The starting design is a 118-residue nanobody that sits against ImmR, an HTH-type transcriptional regulator from Bacillota, mainly through its CDR2 and CDR3 loops. All structures here are computed, and every verdict on binding comes from a prediction about the interface, not a measurement.

Target sequence: MDNMKHNFTVKYPERIKELRQDNDLTQKEVAKILKVAQTTYSQYELYKRPMPIECLMILCKFYDVSADYILGFTNSKIH

Starting nanobody: QVQLVEYGGGSVQAGGYLRLSCVASGSTDSIIWEGWYRQAPGKERELVASIFEGGRTRYADSVKGRFTISRDNAKNTVYLQMNSLKPEDTAVYYCAAFSTDESFKKYWGQGTQVTVSS

Predicted starting complex, target first:
Amino acid sequence: MDNMKHNFTVKYPERIKELRQDNDLTQKEVAKILKVAQTTYSQYELYKRPMPIECLMILCKFYDVSADYILGFTNSKIH
Amino acid sequence: QVQLVEYGGGSVQAGGYLRLSCVASGSTDSIIWEGWYRQAPGKERELVASIFEGGRTRYADSVKGRFTISRDNAKNTVYLQMNSLKPEDTAVYYCAAFSTDESFKKYWGQGTQVTVSS
Repeated sequence: MDNMKHNFTVKYPERIKELRQDNDLTQKEVAKILKVAQTTYSQYELYKRPMPIECLMILCKFYDVSADYILGFTNSKIH
Repeated sequence: QVQLVEYGGGSVQAGGYLRLSCVASGSTDSIIWEGWYRQAPGKERELVASIFEGGRTRYADSVKGRFTISRDNAKNTVYLQMNSLKPEDTAVYYCAAFSTDESFKKYWGQGTQVTVSS
């Protein structure tokens, strides 16, 4: 883990997992949306592999949520 | 690059049925997900049903057992069969499709009104 010991919590792994489960999608299906291997997507949810920003952008478009929501800067999915 | 057009909206009595169609045209080869949303006045748009490219479907709890989504790949058409309609189903219904082409874009139809009277 190359995370600096700061008081900064990375929220997107939890948020993308919640979005997937709320939409009743499998990890394989989201991996197809992102054009990555299923194992790669699984590692994003577990924070074992950093998710590229392009994947963030695609998920925002697919789920109709803001980047702020996925990043954990807001609890609101709108905007 | 993709156009979606909804058909089949209208007015029915409670307990009735309607079948909505969504015809996709243009660059349809990269569509991997299609869904039906609805929006009632003063409410947020909600996903009602969806179908993934492998045929797996999902339904909102409020319509499960009453609505069925299906896809005819030869016609690039997605259907929503709506049975046992209730006044609460009154809304504008929108078809959506997600494409994994270079744009990674969700496409929306213009919507079709469904009105269910008591």

Residues are numbered sequentially along each chain, without an antibody numbering scheme. CDR2 faces the target's Asp22 to Asp24 stretch and the helix carrying Glu29, Lys32 and Ile33. CDR3 reaches from Ile33 and Lys35 across to Ile58, Lys61, Phe62 and Asp64. From CDR1, the binder's Ile32 and Trp33 rest on the target's Ile33 and Phe62, respectively. Each candidate is made from the working design, meaning the best so far, and compared with it.

## Position 53

The binder's Glu53, in CDR2, forms a salt bridge with the target's Lys32. What is the expected outcome of changing glutamate 53 to tryptophan?

Binding is likely impaired, and the starting design stays. Tryptophan lies against Lys32 but cannot pair with its charge, and the packing apparently does not repay the lost salt bridge.

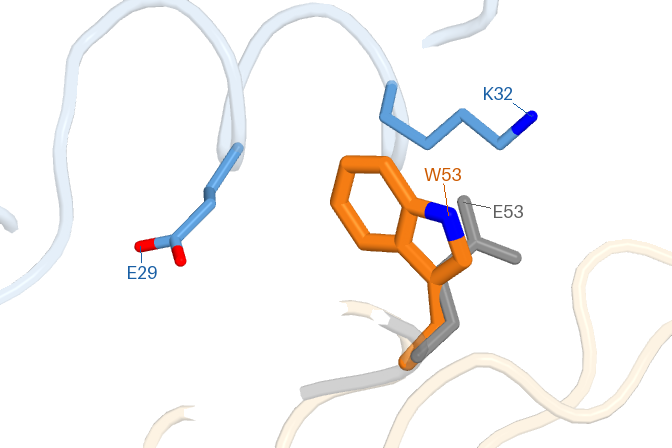
Glutamate 53 to tryptophan near Glu29 and Lys32, with the old side chain gray, the new one orange and the target's residues blue. Only one of the repeated predictions is pictured each time, with dashes for its possible hydrogen bonds; some don't hold up in repeat predictions, and the text doesn't count them.

## Positions 58 and 106

In CDR2, Arg58 hydrogen-bonds to the backbone of the target's Asp22 and Asn23 and touches Asn23 and Asp24. In CDR3, Lys106 contacts the target's Phe62, bonds to its backbone and pairs with Asp64. Following arginine 58 to lysine and lysine 106 to arginine, how does the binder compare?

It is predicted to bind worse, so neither replacement stays. Lys58 loses the bond to Asn23, and Arg106 keeps only the backbone bond to Phe62. Either loss could be responsible, even though both charges are preserved.

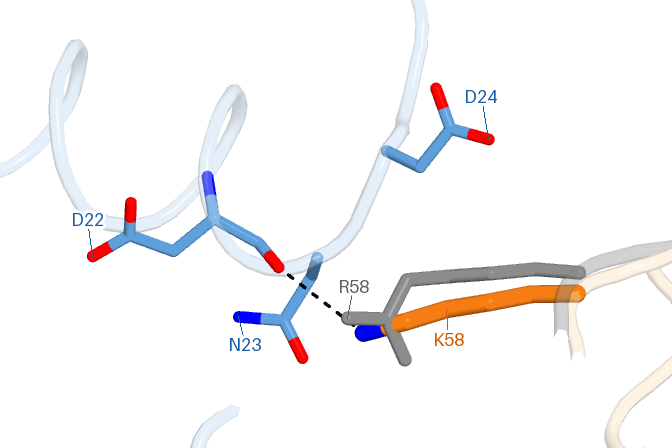
Arginine 58 to lysine, with the target's Asp22, Asn23 and Asp24.

## Position 100

Thr100, in CDR3, rests on the target's Ile33 and makes a backbone hydrogen bond to Lys35. What does changing threonine 100 to isoleucine do to affinity?

It raises the predicted affinity, and Ile100 enters the working design. Both contacts survive, and the side chain now also packs against Lys35. Isoleucine is branched like threonine but larger and nonpolar, which probably suits Ile33 and the hydrocarbon stem of the lysine.

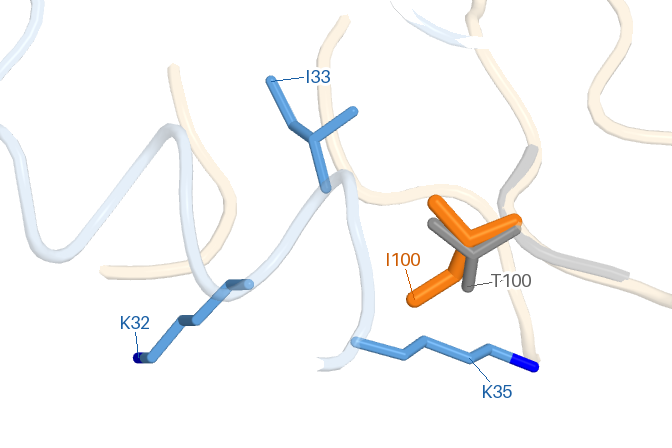
Threonine 100 to isoleucine, with the target's Lys32, Ile33 and Lys35.

## Position 58

Arg58 still reaches the backbone of the target's Asp22 and Asn23 while lying against Asn23 and Asp24. What should we expect from arginine 58 to histidine?

Binding is likely improved, and His58 is carried forward. Histidine gives up both backbone bonds, keeps the packing and forms a hydrogen bond to Asp24. A compact polar ring may fit this end of the helix better than a long, flexible chain.

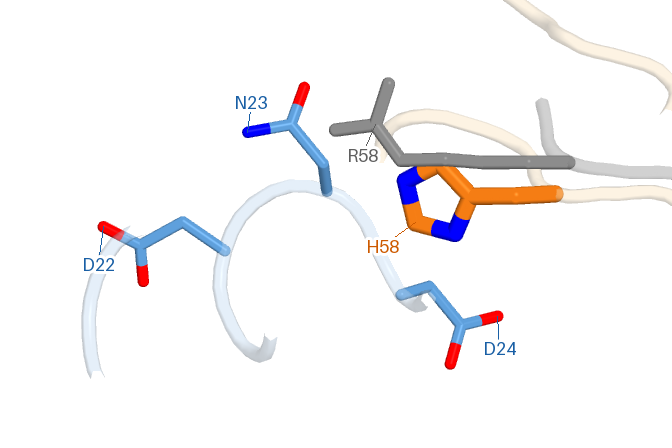
Arginine 58 to histidine, with the target's Asp22, Asn23 and Asp24.

## Position 58 again

His58 now touches the target's Asn23 and Asp24 and hydrogen-bonds to the latter. How does the binder fare after histidine 58 to lysine?

In the model it binds worse, so histidine stays. Lysine touches the same residues without the hydrogen bond, and the binder's Phe98 loses contact with the target's Ile58. Positive charge alone does not seem to be what this spot needs.

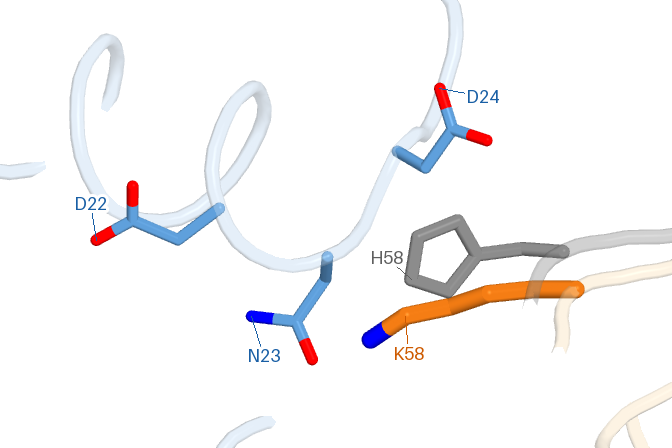
Histidine 58 to lysine, with the target's Asp22, Asn23 and Asp24.

## Positions 58 and 104

His58 sits on the target's Asn23 and Asp24, while Phe104, in CDR3, packs against its Lys35 and Ile58. What do histidine 58 to lysine and phenylalanine 104 to tryptophan do to affinity?

They reduce the computed affinity, and both are dropped. Lys58 touches only Asp24, while Trp104 keeps the phenylalanine's partners. The lysine was unfavorable alone and could account for the decline, so this says little about tryptophan.

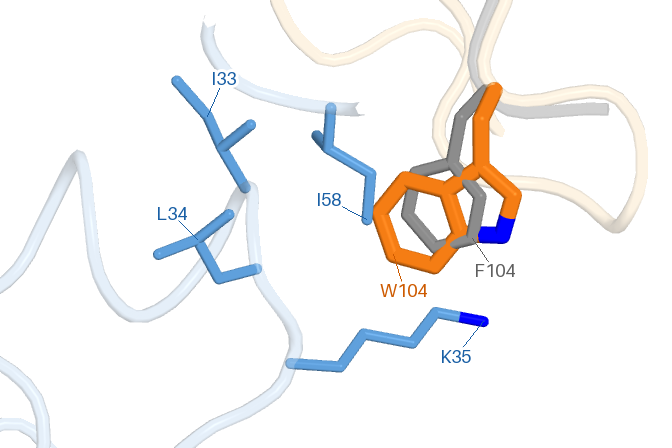
Phenylalanine 104 to tryptophan, with the target's Ile33, Leu34, Lys35 and Ile58.

## Positions 56 and 58

Arg56, in CDR2, forms salt bridges with the target's Asp24 and Glu29 and bonds to the backbone of Asp24, which His58 also contacts. What is the expected result of arginine 56 to valine with histidine 58 to lysine?

Binding is likely much impaired, and the working design stands. Valine only grazes Glu29. Lys58 takes over a salt bridge to Glu29 and a bond to the Asp24 backbone, but this appears a poor substitute for the arginine's network.

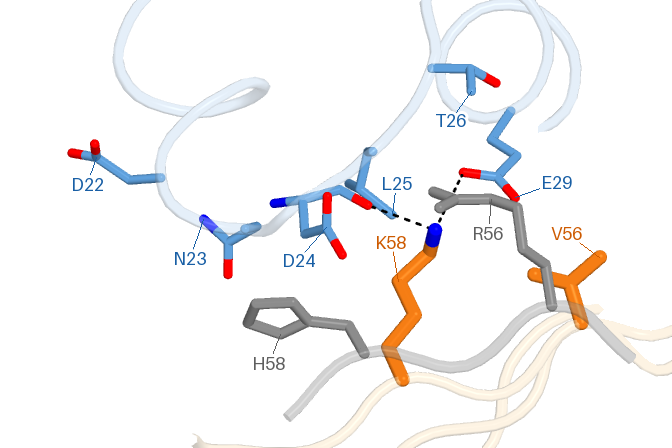
Arginine 56 to valine and histidine 58 to lysine, with the target's Asp22 through Thr26 and Glu29.

## Position 52

Phe52, in CDR2, lies across the target's helical residues Glu29, Lys32 and Ile33. With phenylalanine 52 to valine, how does the binder compare?

It is expected to bind worse, and phenylalanine remains. Valine reaches only Glu29, and the binder's Ile32 loses its contact with Lys32. Valine is hydrophobic too, but seems too small to span the helix face.

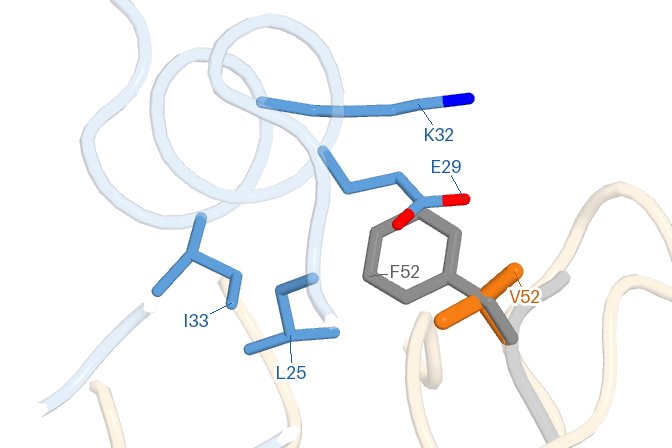
Phenylalanine 52 to valine, with the target's Leu25, Glu29, Lys32 and Ile33.

## Positions 58 and 105

His58 hydrogen-bonds to the target's Asp24, whereas Lys105, in CDR3, has no lasting contact with the target. What happens to affinity with histidine 58 to lysine and lysine 105 to glutamate?

The predicted affinity falls, and neither is kept. Glu105 gains a salt bridge to the target's Lys61, while Lys58 again lacks the bond to Asp24. Any benefit from the new charge pair may be masked by the lysine.

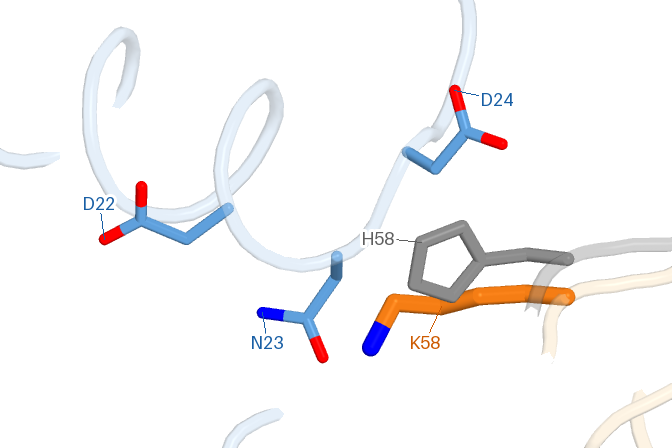
Histidine 58 to lysine, with the target's Asp22, Asn23 and Asp24.

## Position 104

Phe104 packs against the target's Lys35 and Ile58. What outcome is expected from phenylalanine 104 to tryptophan on its own?

Binding is likely comparable, so the working design keeps phenylalanine. The larger ring adds contacts with the target's Ile33 and Leu34, while the binder's His58 slips off Asn23. There seems to be room for tryptophan, but extra contact does not automatically bring a gain.

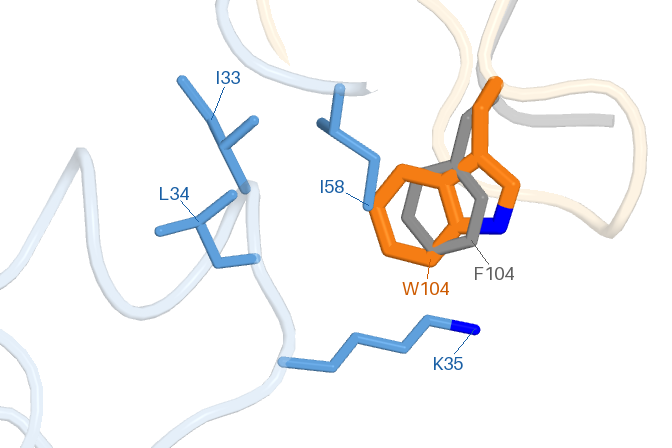
Phenylalanine 104 to tryptophan, with the target's Ile33, Leu34, Lys35 and Ile58.

## Positions 56 and 104

Arg56 bridges the target's Asp24 and Glu29, and Phe104 rests on its Lys35 and Ile58. Following arginine 56 to valine and phenylalanine 104 to tryptophan, how does the binder compare?

It is predicted to bind far worse, and both replacements are set aside. Trp104 adds a hydrogen bond to the Ile33 backbone, and His58 finds bonds to Glu29 and the Asp24 backbone, but Val56 makes neither salt bridge. Since tryptophan alone changed little, the valine is the likely cause.

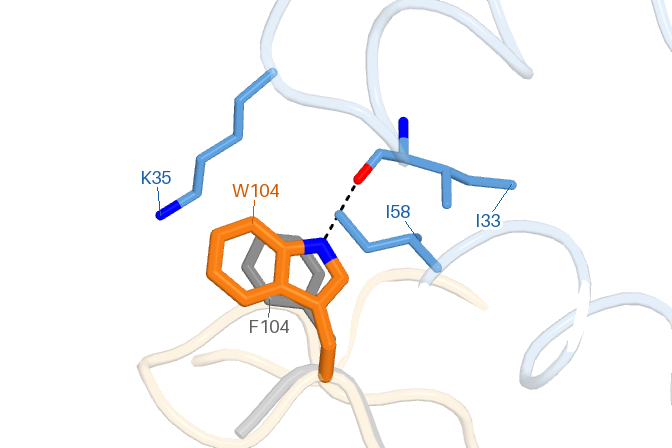
Phenylalanine 104 to tryptophan, with the target's Ile33, Lys35 and Ile58.

## Positions 57 and 58

Thr57, in CDR2, only brushes the target's Asp24, to which His58 hydrogen-bonds. What do threonine 57 to proline and histidine 58 to lysine do to affinity?

They sharply reduce the modelled affinity, so neither stays. Pro57 makes no steady contact, and Lys58 pairs with the target's Glu29 while Arg56 loses that salt bridge. The drop exceeds that for lysine alone, perhaps because proline constrains the backbone beside Arg56.

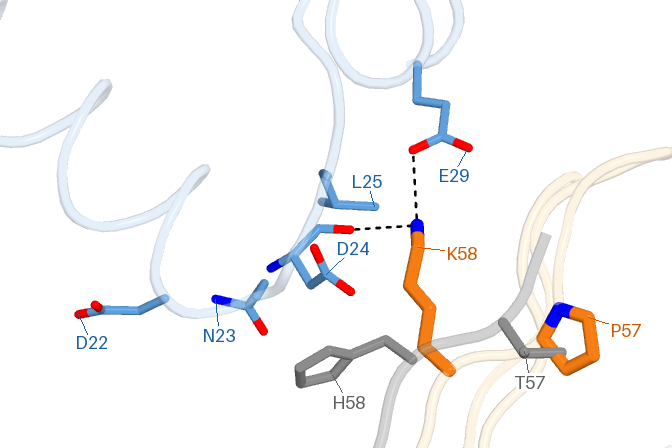
Threonine 57 to proline and histidine 58 to lysine, with the target's Asp22 through Leu25 and Glu29.

## Positions 104 and 105

Phe104 touches the target's Lys35 and Ile58, and Lys105 has no stable partner there. What should we expect from phenylalanine 104 to tryptophan with lysine 105 to glutamate?

Binding is likely improved, and both join the working design. Trp104 keeps the packing and hydrogen-bonds to the Ile33 backbone, its own backbone bonds to Lys61, and Glu105 forms a salt bridge with Lys61. Tryptophan alone made little difference, so placing a negative charge beside Lys61 probably tips the balance, though the two may work together.

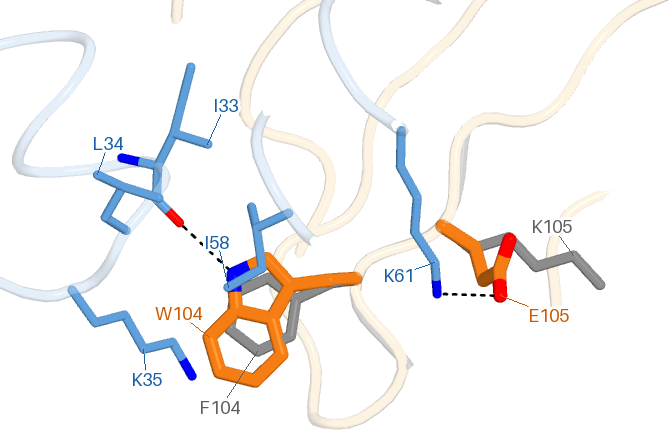
Phenylalanine 104 to tryptophan and lysine 105 to glutamate, with the target's Ile33, Leu34, Lys35, Ile58 and Lys61.

## Position 56

Arg56 still holds the target's Asp24 and Glu29 through two salt bridges and a backbone bond. How does the binder fare with arginine 56 to valine alone?

It is expected to bind far worse, and arginine stays. Valine hardly reaches Glu29 and makes none of those bonds. This isolates the replacement and suggests that the acidic patch needs a long, positively charged partner here.

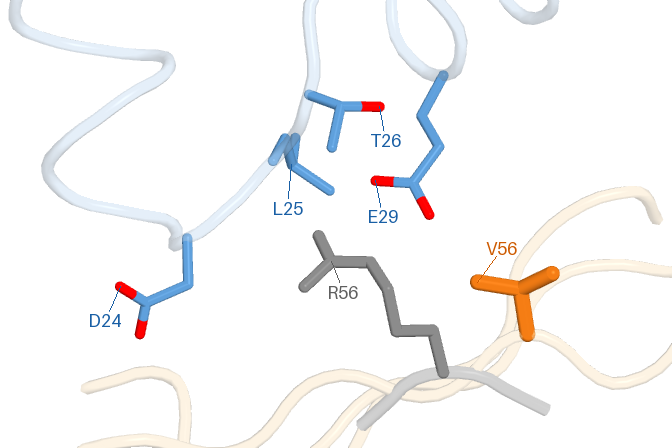
Arginine 56 to valine, with the target's Asp24, Leu25, Thr26 and Glu29.

## Position 52 again

Phe52 now covers the target's Leu25 as well as Glu29, Lys32 and Ile33. What does phenylalanine 52 to glycine do to affinity?

It lowers the predicted affinity, and phenylalanine is retained. Glycine has no side chain and keeps no steady contact. As with valine, the likely cost is leaving this surface uncovered.

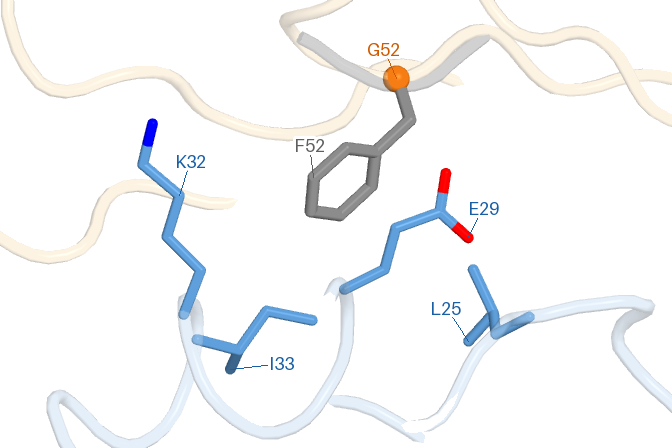
Phenylalanine 52 to glycine, with the target's Leu25, Glu29, Lys32 and Ile33.

## Position 98

Phe98, in CDR3, nestles among the target's Ile33, Ile58, Lys61 and Phe62. What is the expected outcome of phenylalanine 98 to leucine?

Binding is likely impaired, so the working design is unchanged. Leucine keeps only Ile33 and Phe62. Elsewhere the binder's Arg45 gains a salt bridge to Asp64, but Arg56 loses its bridge to Asp24, and Ile100 and Trp104 each shed a contact. The aromatic ring probably fills this site better and steadies its neighbors.

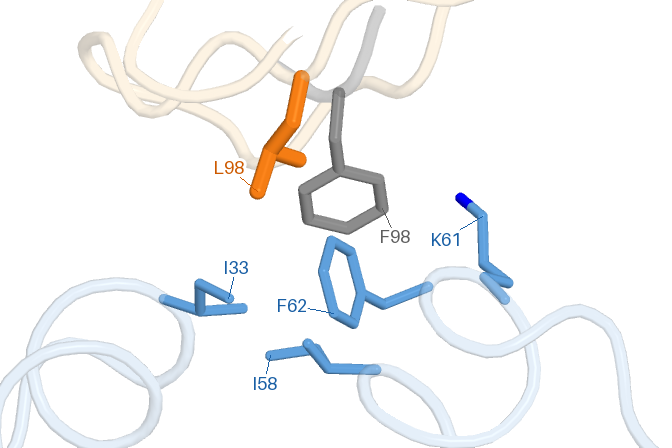
Phenylalanine 98 to leucine, with the target's Ile33, Ile58, Lys61 and Phe62.

## What the target wants

The best design carries histidine 58, isoleucine 100, tryptophan 104 and glutamate 105. It is predicted to bind far better than the start, with a confidently modelled interface.

Final nanobody: QVQLVEYGGGSVQAGGYLRLSCVASGSTDSIIWEGWYRQAPGKERELVASIFEGGRTHYADSVKGRFTISRDNAKNTVYLQMNSLKPEDTAVYYCAAFSIDESWEKYWGQGTQVTVSS

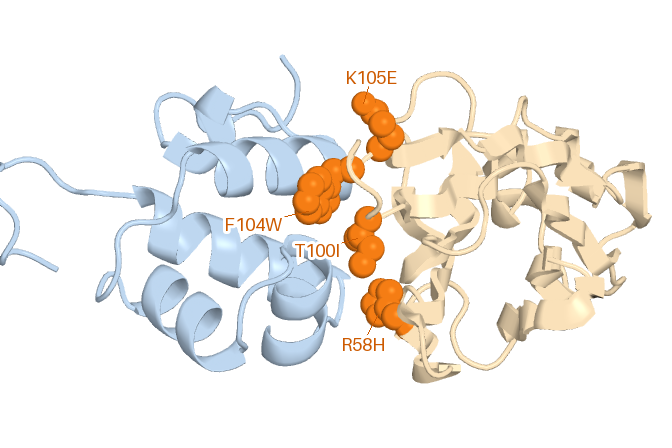
The whole final complex, with the target pale blue, the binder pale orange and the side chains that differ from the start as orange spheres.

The predictions favor broad nonpolar cover around the target's Ile33, Ile58 and Phe62: aromatic rings at binder positions 52 and 98, isoleucine at 100, and either phenylalanine or tryptophan at 104. Around that cover they favor complementary charges, above all Arg56 against the target's Asp24 and Glu29, along with Glu105 against Lys61, as seen beside Trp104. Lys106 holds Asp64, though it was never changed alone. Position 58 does best with histidine, but its hydrogen bond to Asp24 is not evident in the final model, so that explanation remains tentative.

The predictions argue against shrinking 52, 56 or 98, trading Glu53 for tryptophan, and placing lysine at 58, especially with proline at 57.